The target is the flagellar protein FlgN from Zooshikella: MTIMPTTHSLKQFETLLLADLQLFDHLIVTLKAERQALKERDYSNLEAHISRKQSYLTSISQNANQRSKLFASLGLIPDATGFQQLLSFCDKAQKEHLESLWNALQSKLKESKHCNETNHRIISRTQLVVERFLRIYRGQPLTQKALYAKQGQTIHDATGRLIGTA

The starting design is a 71-residue minibinder: SMEEYEAQERKLNQLEKEIEEVKEDLLRKMEEYKDSPEAEEERETYEEAQEVAFLYKLTKDMNKQNKFLIN

Structure prediction before any mutation:
């Protein structure tokens, strides 16, 4: 049985949406900075960006839990169907406002997933270079391993580059 | 899919073990050849292995974060 939302419940929901929109904006900026740090092989800055990203994701998860609890308290399933049911209790202005926030959130989520997948592909390619490094180290005399390792210290070498140049 | 993430996690855990083994071997060699040219070369290789290990740790963190975005 669906419980009629109060003005307080609708305000709570709006507040959570606005907070998530800000969190996703920060997340997208961080993901783009993460990508740049990957391209530059700036691993110290990359770690800082990843740590900041984790903090934003934790906050997003907490807000998602609060939205789910709010929907449950109203007898609604926390999905698009539940959102449409919530809107059926809103006047036209409130409905348009909440729909705008919800659509913006879905758009930012999609962009965030795209940015994260792009960064992950760059990292996944680096696994091949790690495997090559390990193979060379284990399959070669110490002097040859030191030679191959030194090739990664130059900006440009004759044969190859470390994975940070993806 | 969750299967793809689990397979990737196993691969990342295997690489972590291998990198740590290389780091331990390099530290042992640097102590054995203290004050020799080989020790300096081993130190340079150790620094590269540290960077690779750091990249692996970051990849592991990114995989966990990507899991959240799927849900």
């Amino acid at each position: 049985m669906t419980i009629m939302p109060t003005t307080h419940s609708l305000k709570q929901f709006e507040t959570l949406l606005l907070a998530d929109l800000q969190l996703f904006d920060h997340l997208i900026v961080t993901l783009k900075a993460e990508r740049q740090a990957l391209k530059e092989r700036d691993y110290s800055n990359l770690e800082a960006h990843i740590s900041r990203k984790q903090s934003y994701l934790t906050s997003i998860s907490q807000n998602a839990n609060q939205r789910s609890k709010l929907f449950a308290s109203l007898g609604l399933i926390p999905d698009a169907t539940g959102f449409q049911q919530l809107l059926s209790f809103c006047d036209k202005a409130q409905k348009e406002h909440l729909e705008s926030l919800w659509n913006a959130l879905q758009s930012k989520l999609k962009e965030s997933k795209h940015c994260n997948e792009t960064n992950h592909r760059i990292i996944s390619r680096t696994q091949l270079v790690v495997e090559r490094f390990l193979r060379i180290y284990r399959g070669q005399p110490l002097t040859q391993k030191a030679l191959y390792a030194k090739q990664g210290q130059t900006i440009h070498d004759a044969t190859g580059r470390l994975i940070g140049t993806a | 899919s969750m299967e793809e993430y689990e397979a990737q996690e196993r691969k990342l855990n295997q690489l972590e073990k291998e990198i740590e083994e290389v780091k331990e071997d390099l530290l042992r060699k640097m102590e054995e050849y203290k004050d020799s040219p080989e020790a300096e070369e081993e130190r340079e290789t150790y620094e590269e292995a540290q960077e690779v290990a750091f990249l692996y740790k970051l990849t592991k963190d990114m995989n966990k974060q990507n899991k959240f975005l799927i849900n």

The binder lays two helices across a helical site. Helix 1 meets target L134 and Y137 and forms salt bridges with target E131 and R138. Helix 2 runs from target F133 and V130, past I123 and I50, to L57 and N116.

All structures and outcomes here are computed, and none has been checked by experiment. Each trial edits the baseline, meaning the best design so far.

Is it fair to say that I70→D outperforms the baseline in predicted binding? No, it underperforms. Near the end of helix 2, I70 only grazes target K113. Aspartate might seem a natural partner for that lysine, but the variant cannot be placed reliably on the target, so the cause is unclear. I70 stays.

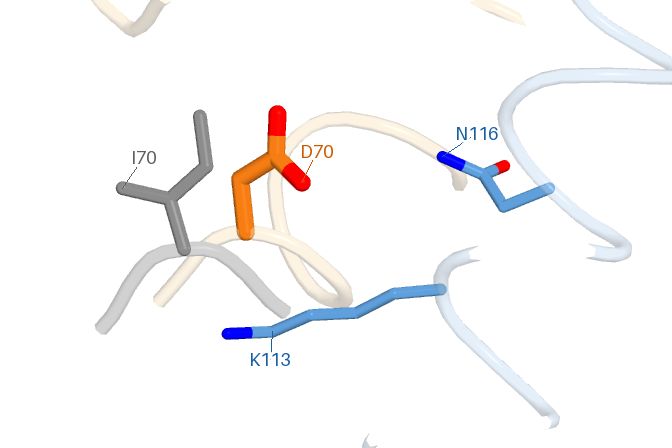
I70→D near target K113 and N116, with the old side chain gray, the new one orange and target residues blue. Only one of the repeated predictions is pictured each time, with dashes for its possible hydrogen bonds; the text goes by what most predictions agree on, which may be fewer bonds.

Which way does predicted affinity move with E51→M? It stays about level. E51, on helix 2, has no consistent partner on the target, so there may be little to lose. Where the methionine sits is uncertain, and the edit is dropped.

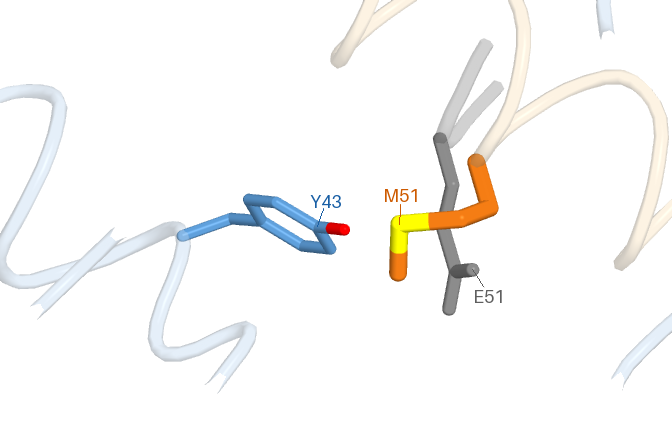
E51→M with target Y43.

Do E21→Q, L58→F and Q65→F together make the binder stick better? No, predicted binding is worse. On helix 1, E21 only skims target R138. On helix 2, L58 nestles against target L46, E47 and I50, while Q65 hydrogen-bonds to target K53, Q54 and the backbone of I50. Phenylalanine cannot make those bonds, a plausible cost, but with three edits and no dependable structure, none can be singled out. All are discarded.

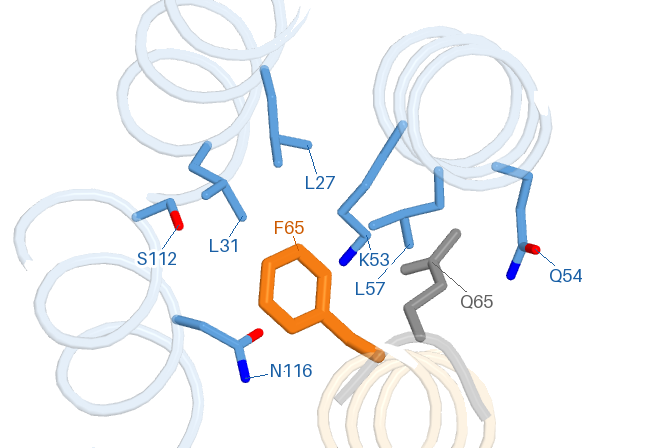
Q65→F among target residues including K53, Q54 and L57.

Gain, loss or no change from F68→L? Essentially no change is predicted. Late in helix 2, F68 rests against target L57 and S61. Leucine keeps only the L57 contact, and binder T45 loses touch with target Y137. A smaller hydrophobic side chain seems sufficient, but the baseline keeps F68.

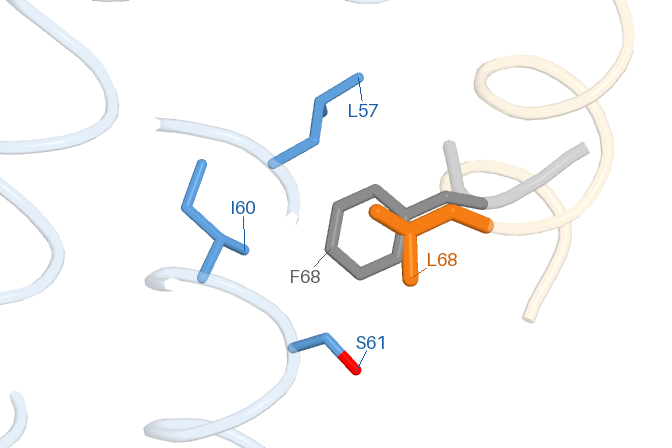
F68→L beside target L57, I60 and S61.

True or false: the V52→A variant and the baseline bind about equally? True, as modelled. V52, midway along helix 2, touches target V130. Alanine offers less nonpolar surface, and the variant's placement is too uncertain to show why that is tolerated. V52 remains.

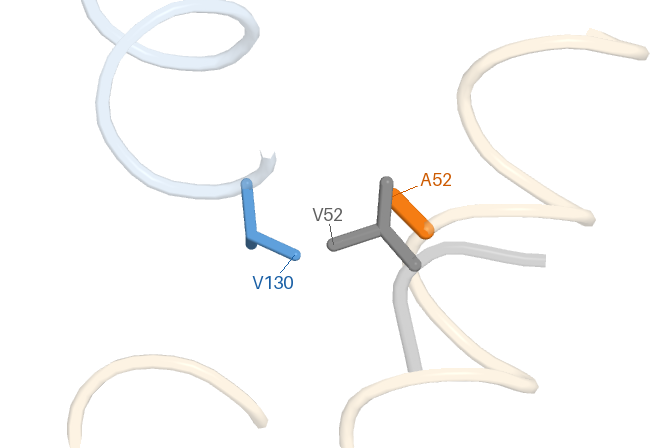
V52→A beside target V130.

Is L69→F expected to enhance or reduce affinity? It is expected to enhance it. Near the end of helix 2, leucine touches only target N116, whereas phenylalanine also reaches target L27, L57, S112 and K113. The larger ring probably fills a partly hydrophobic recess. That appears to outweigh losing binder Q8's hydrogen bond to target H120 and binder N66's packing against target N116. F69 joins the baseline.

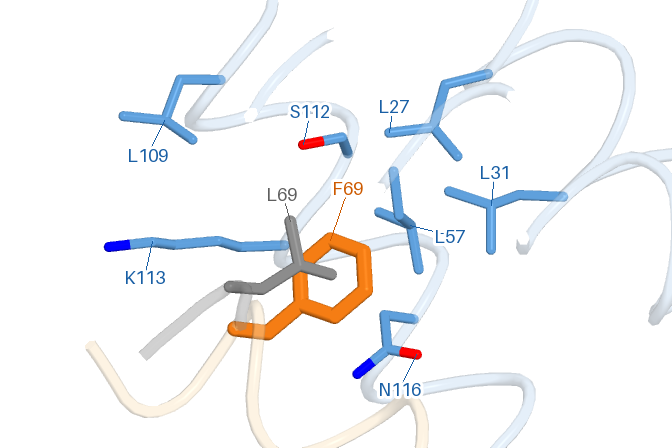
L69→F among target residues including L27, L57, S112, K113 and N116.

Does the variant with K11→R, V22→E and N63→S outperform the baseline? No, it is predicted to bind far worse. On helix 1, K11 forms a salt bridge with target E131, and V22 lies against target F133 and Y137. On helix 2, N63 just brushes target H120. Arginine preserves the positive charge, so a glutamate beside two aromatic rings is the likeliest problem. However, no edit is isolated and the variant has no trustworthy structure. None is kept.

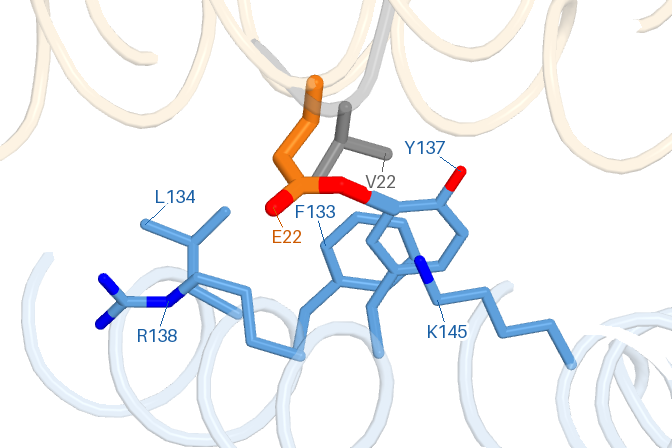
V22→E near target F133, L134, Y137 and R138.

In which direction does predicted affinity move with Y56→L? Sharply upward. On helix 2, tyrosine contacts target Q127 and V130. Leucine touches only V130, which binder L15 now reaches too. The smaller side chain may let both helices settle around that hydrophobic valine, though the contacts alone do not explain so large a gain. L56 is carried forward.

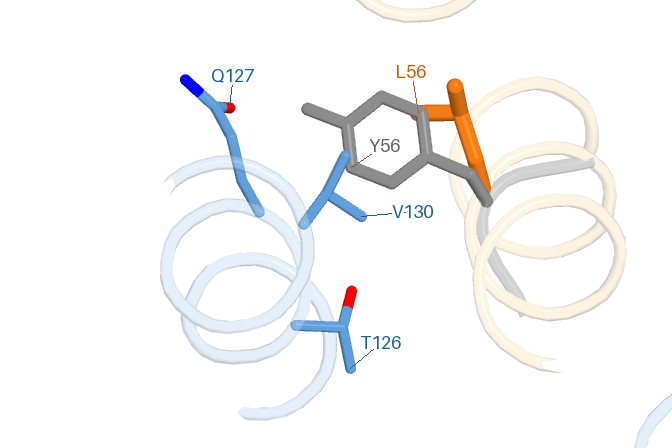
Y56→L beside target T126, Q127 and V130.

Does A49→H help the binder hold the target? No, it weakens predicted binding. On helix 2, alanine touches target F133. Histidine keeps that contact and adds target Y137, but binder T45 loses its contact with F133. In this baseline, the ring may disturb neighbouring packing more than it contributes. The edit is set aside.

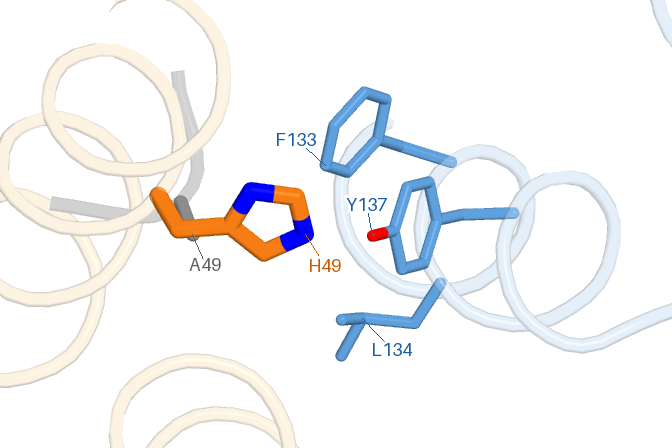
A49→H beside target F133, L134 and Y137.

Does D61→Q bring a gain, a loss or no change? No real change is predicted. On helix 2, aspartate scarcely reaches target I50, while the longer, neutral glutamine lies against it. The closer contact apparently adds little, and D61 stays.

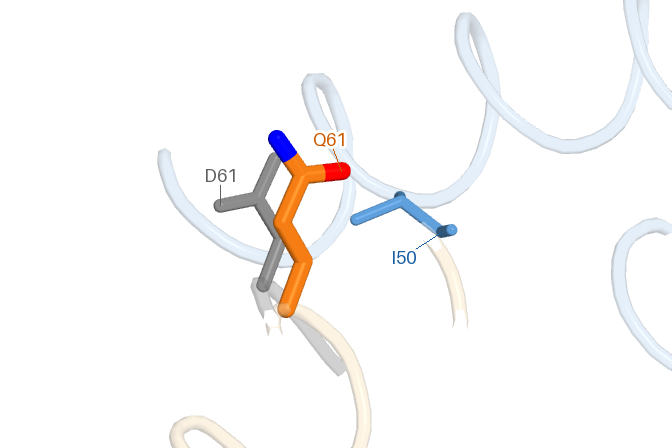
D61→Q beside target I50.

The I19→L variant binds about as well as the baseline: true or false? True, by prediction. On helix 1, I19 sits in the hydrophobic patch of target V130, F133 and L134. Leucine loses V130 but keeps the others, which seems to be enough. The baseline is unchanged.

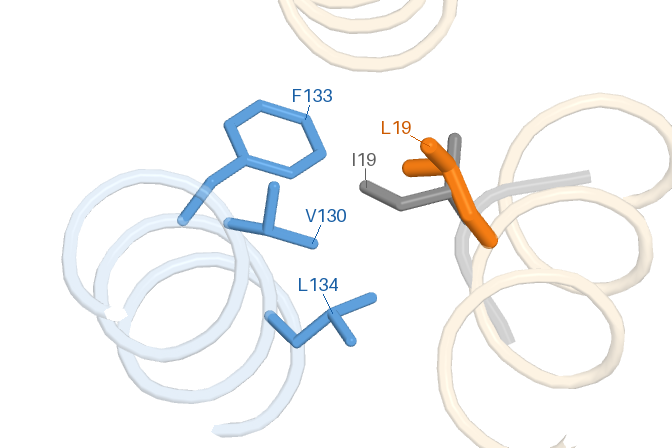
I19→L with target V130, F133 and L134.

Should T59→I raise or lower affinity? It is expected to do neither. On helix 2, threonine touches target I123 and hydrogen-bonds to target T126. Isoleucine gives up the bond and lies against target I123, T126 and Q127. Meanwhile, binder L15 loses target V130 and binder M62 loses target N119. The gains and losses may cancel, and T59 remains.

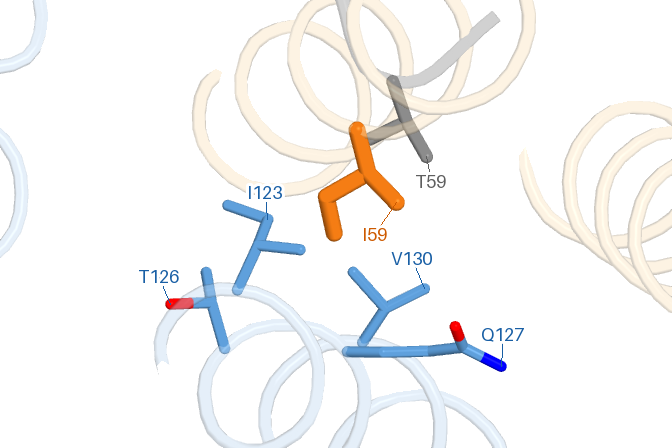
T59→I with target I123, T126, Q127 and V130.

Can I19→E be said to outperform the baseline? No, its predicted binding is weaker. Glutamate keeps target L134 but loses V130 and F133. Binder L15 shifts from target V130 to L134, which binder V22 also picks up, and binder T59 loses its bond to target T126. Since leucine is tolerated here, the likely trouble is a charge facing a nonpolar patch. The edit is dropped.

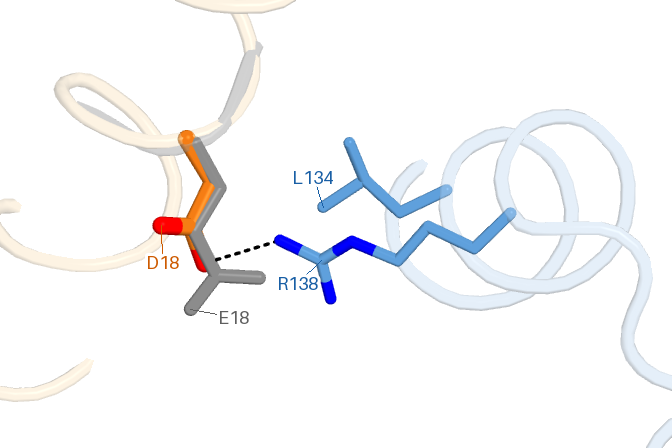
E18→D beside target L134 and R138.



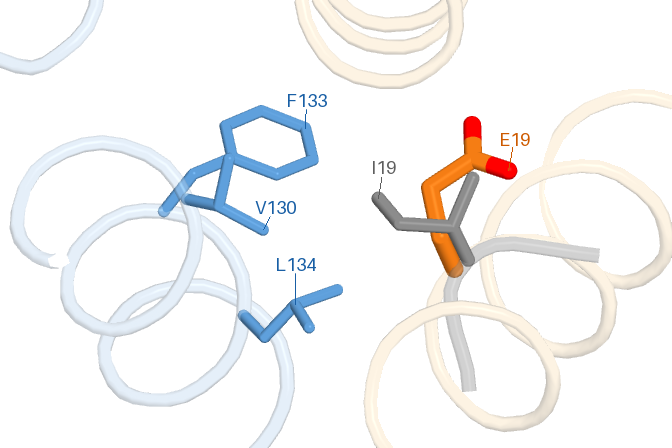
I19→E with target V130, F133 and L134.

Do I19→L, E42→I and A49→H together tighten the binder's grip? Yes, predicted binding improves. L19 covers target V130, F133 and L134 as isoleucine does, and H49, like alanine, touches F133. On helix 2, E42 has no lasting contact, but I42 meets target L142. Binder E38 also reaches L142, and binder K29 gains a hydrogen bond to target T143.

Alone, I19→L is neutral and A49→H is unfavorable, so the new hydrophobic contact is a tempting explanation. Yet E42→I is not tested by itself, and the edits may depend on one another. All three enter the baseline.

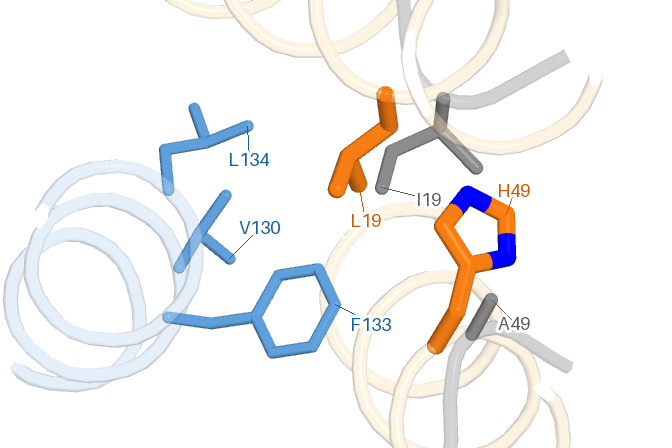
I19→L and A49→H with target V130, F133 and L134.

Gain, loss or no change with T59→Q? Predicted binding is about the same. Like threonine, glutamine touches target I123 and hydrogen-bonds to target T126. Binder L12, K29 and E38 lose their links to target Q127, T143 and L142, respectively, at no evident cost. T59 is retained.

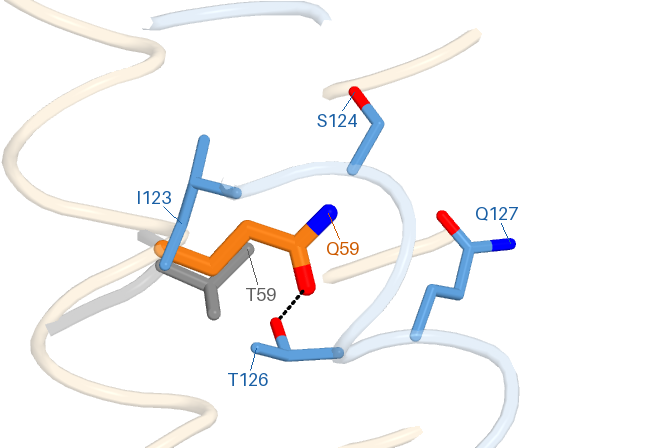
T59→Q with target I123, S124, T126 and Q127.

True or false: H49→I leaves binding about equal to the baseline's? False, it is predicted to be worse. Both side chains touch target F133, but with isoleucine, binder V22 loses that ring and binder K29 loses its hydrogen bonds to target Y137 and T143. The branched side chain may unsettle nearby helix 1. H49 stays.

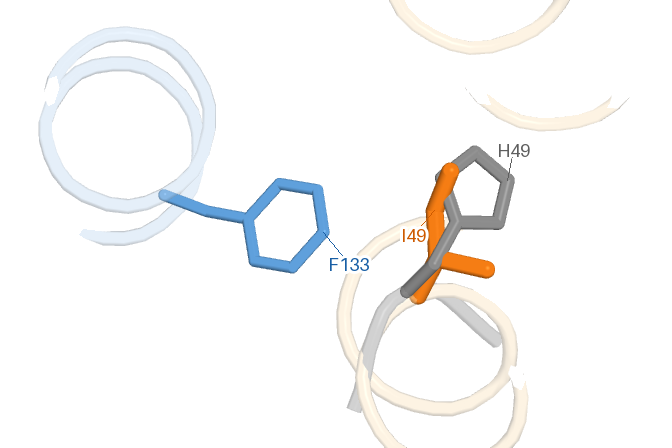
H49→I beside target F133.

The best design carries I19→L, E42→I, A49→H, Y56→L and L69→F, and is predicted to bind far better than the start: SMEEYEAQERKLNQLEKELEEVKEDLLRKMEEYKDSPEAEEIRETYEEHQEVAFLLKLTKDMNKQNKFFIN

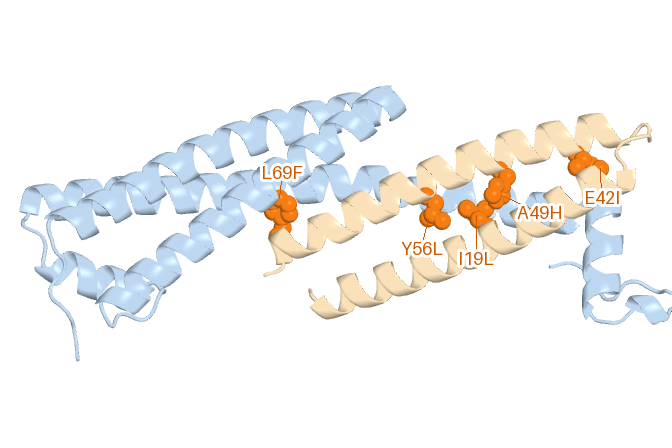
The final complex, with the target pale blue, the binder pale orange and side chains that differ from the start as orange spheres.

The predictions favor hydrophobic cover for target V130, F133, L134 and Y137: leucine or isoleucine at binder position 19, valine at 22 and, above all, leucine rather than tyrosine at 56. At binder position 69, they favor a phenylalanine that reaches target L27 and L57. Binder H49 is favored only in the company of L19 and I42, with the interface extending to target L142 and T143.

The favored design also keeps salt bridges from binder K11, E18 and K57 to target E131, R138 and E47, respectively, along with the hydrogen bonds of binder K29 and Q65. Binder positions 18, 51, 52, 59, 61 and 68 tolerate the substitutions tried without benefit. The predictions argue against glutamate at binder position 19 and possibly 22, aspartate at 70, isoleucine at 49 and, less certainly, phenylalanines at 58 and 65.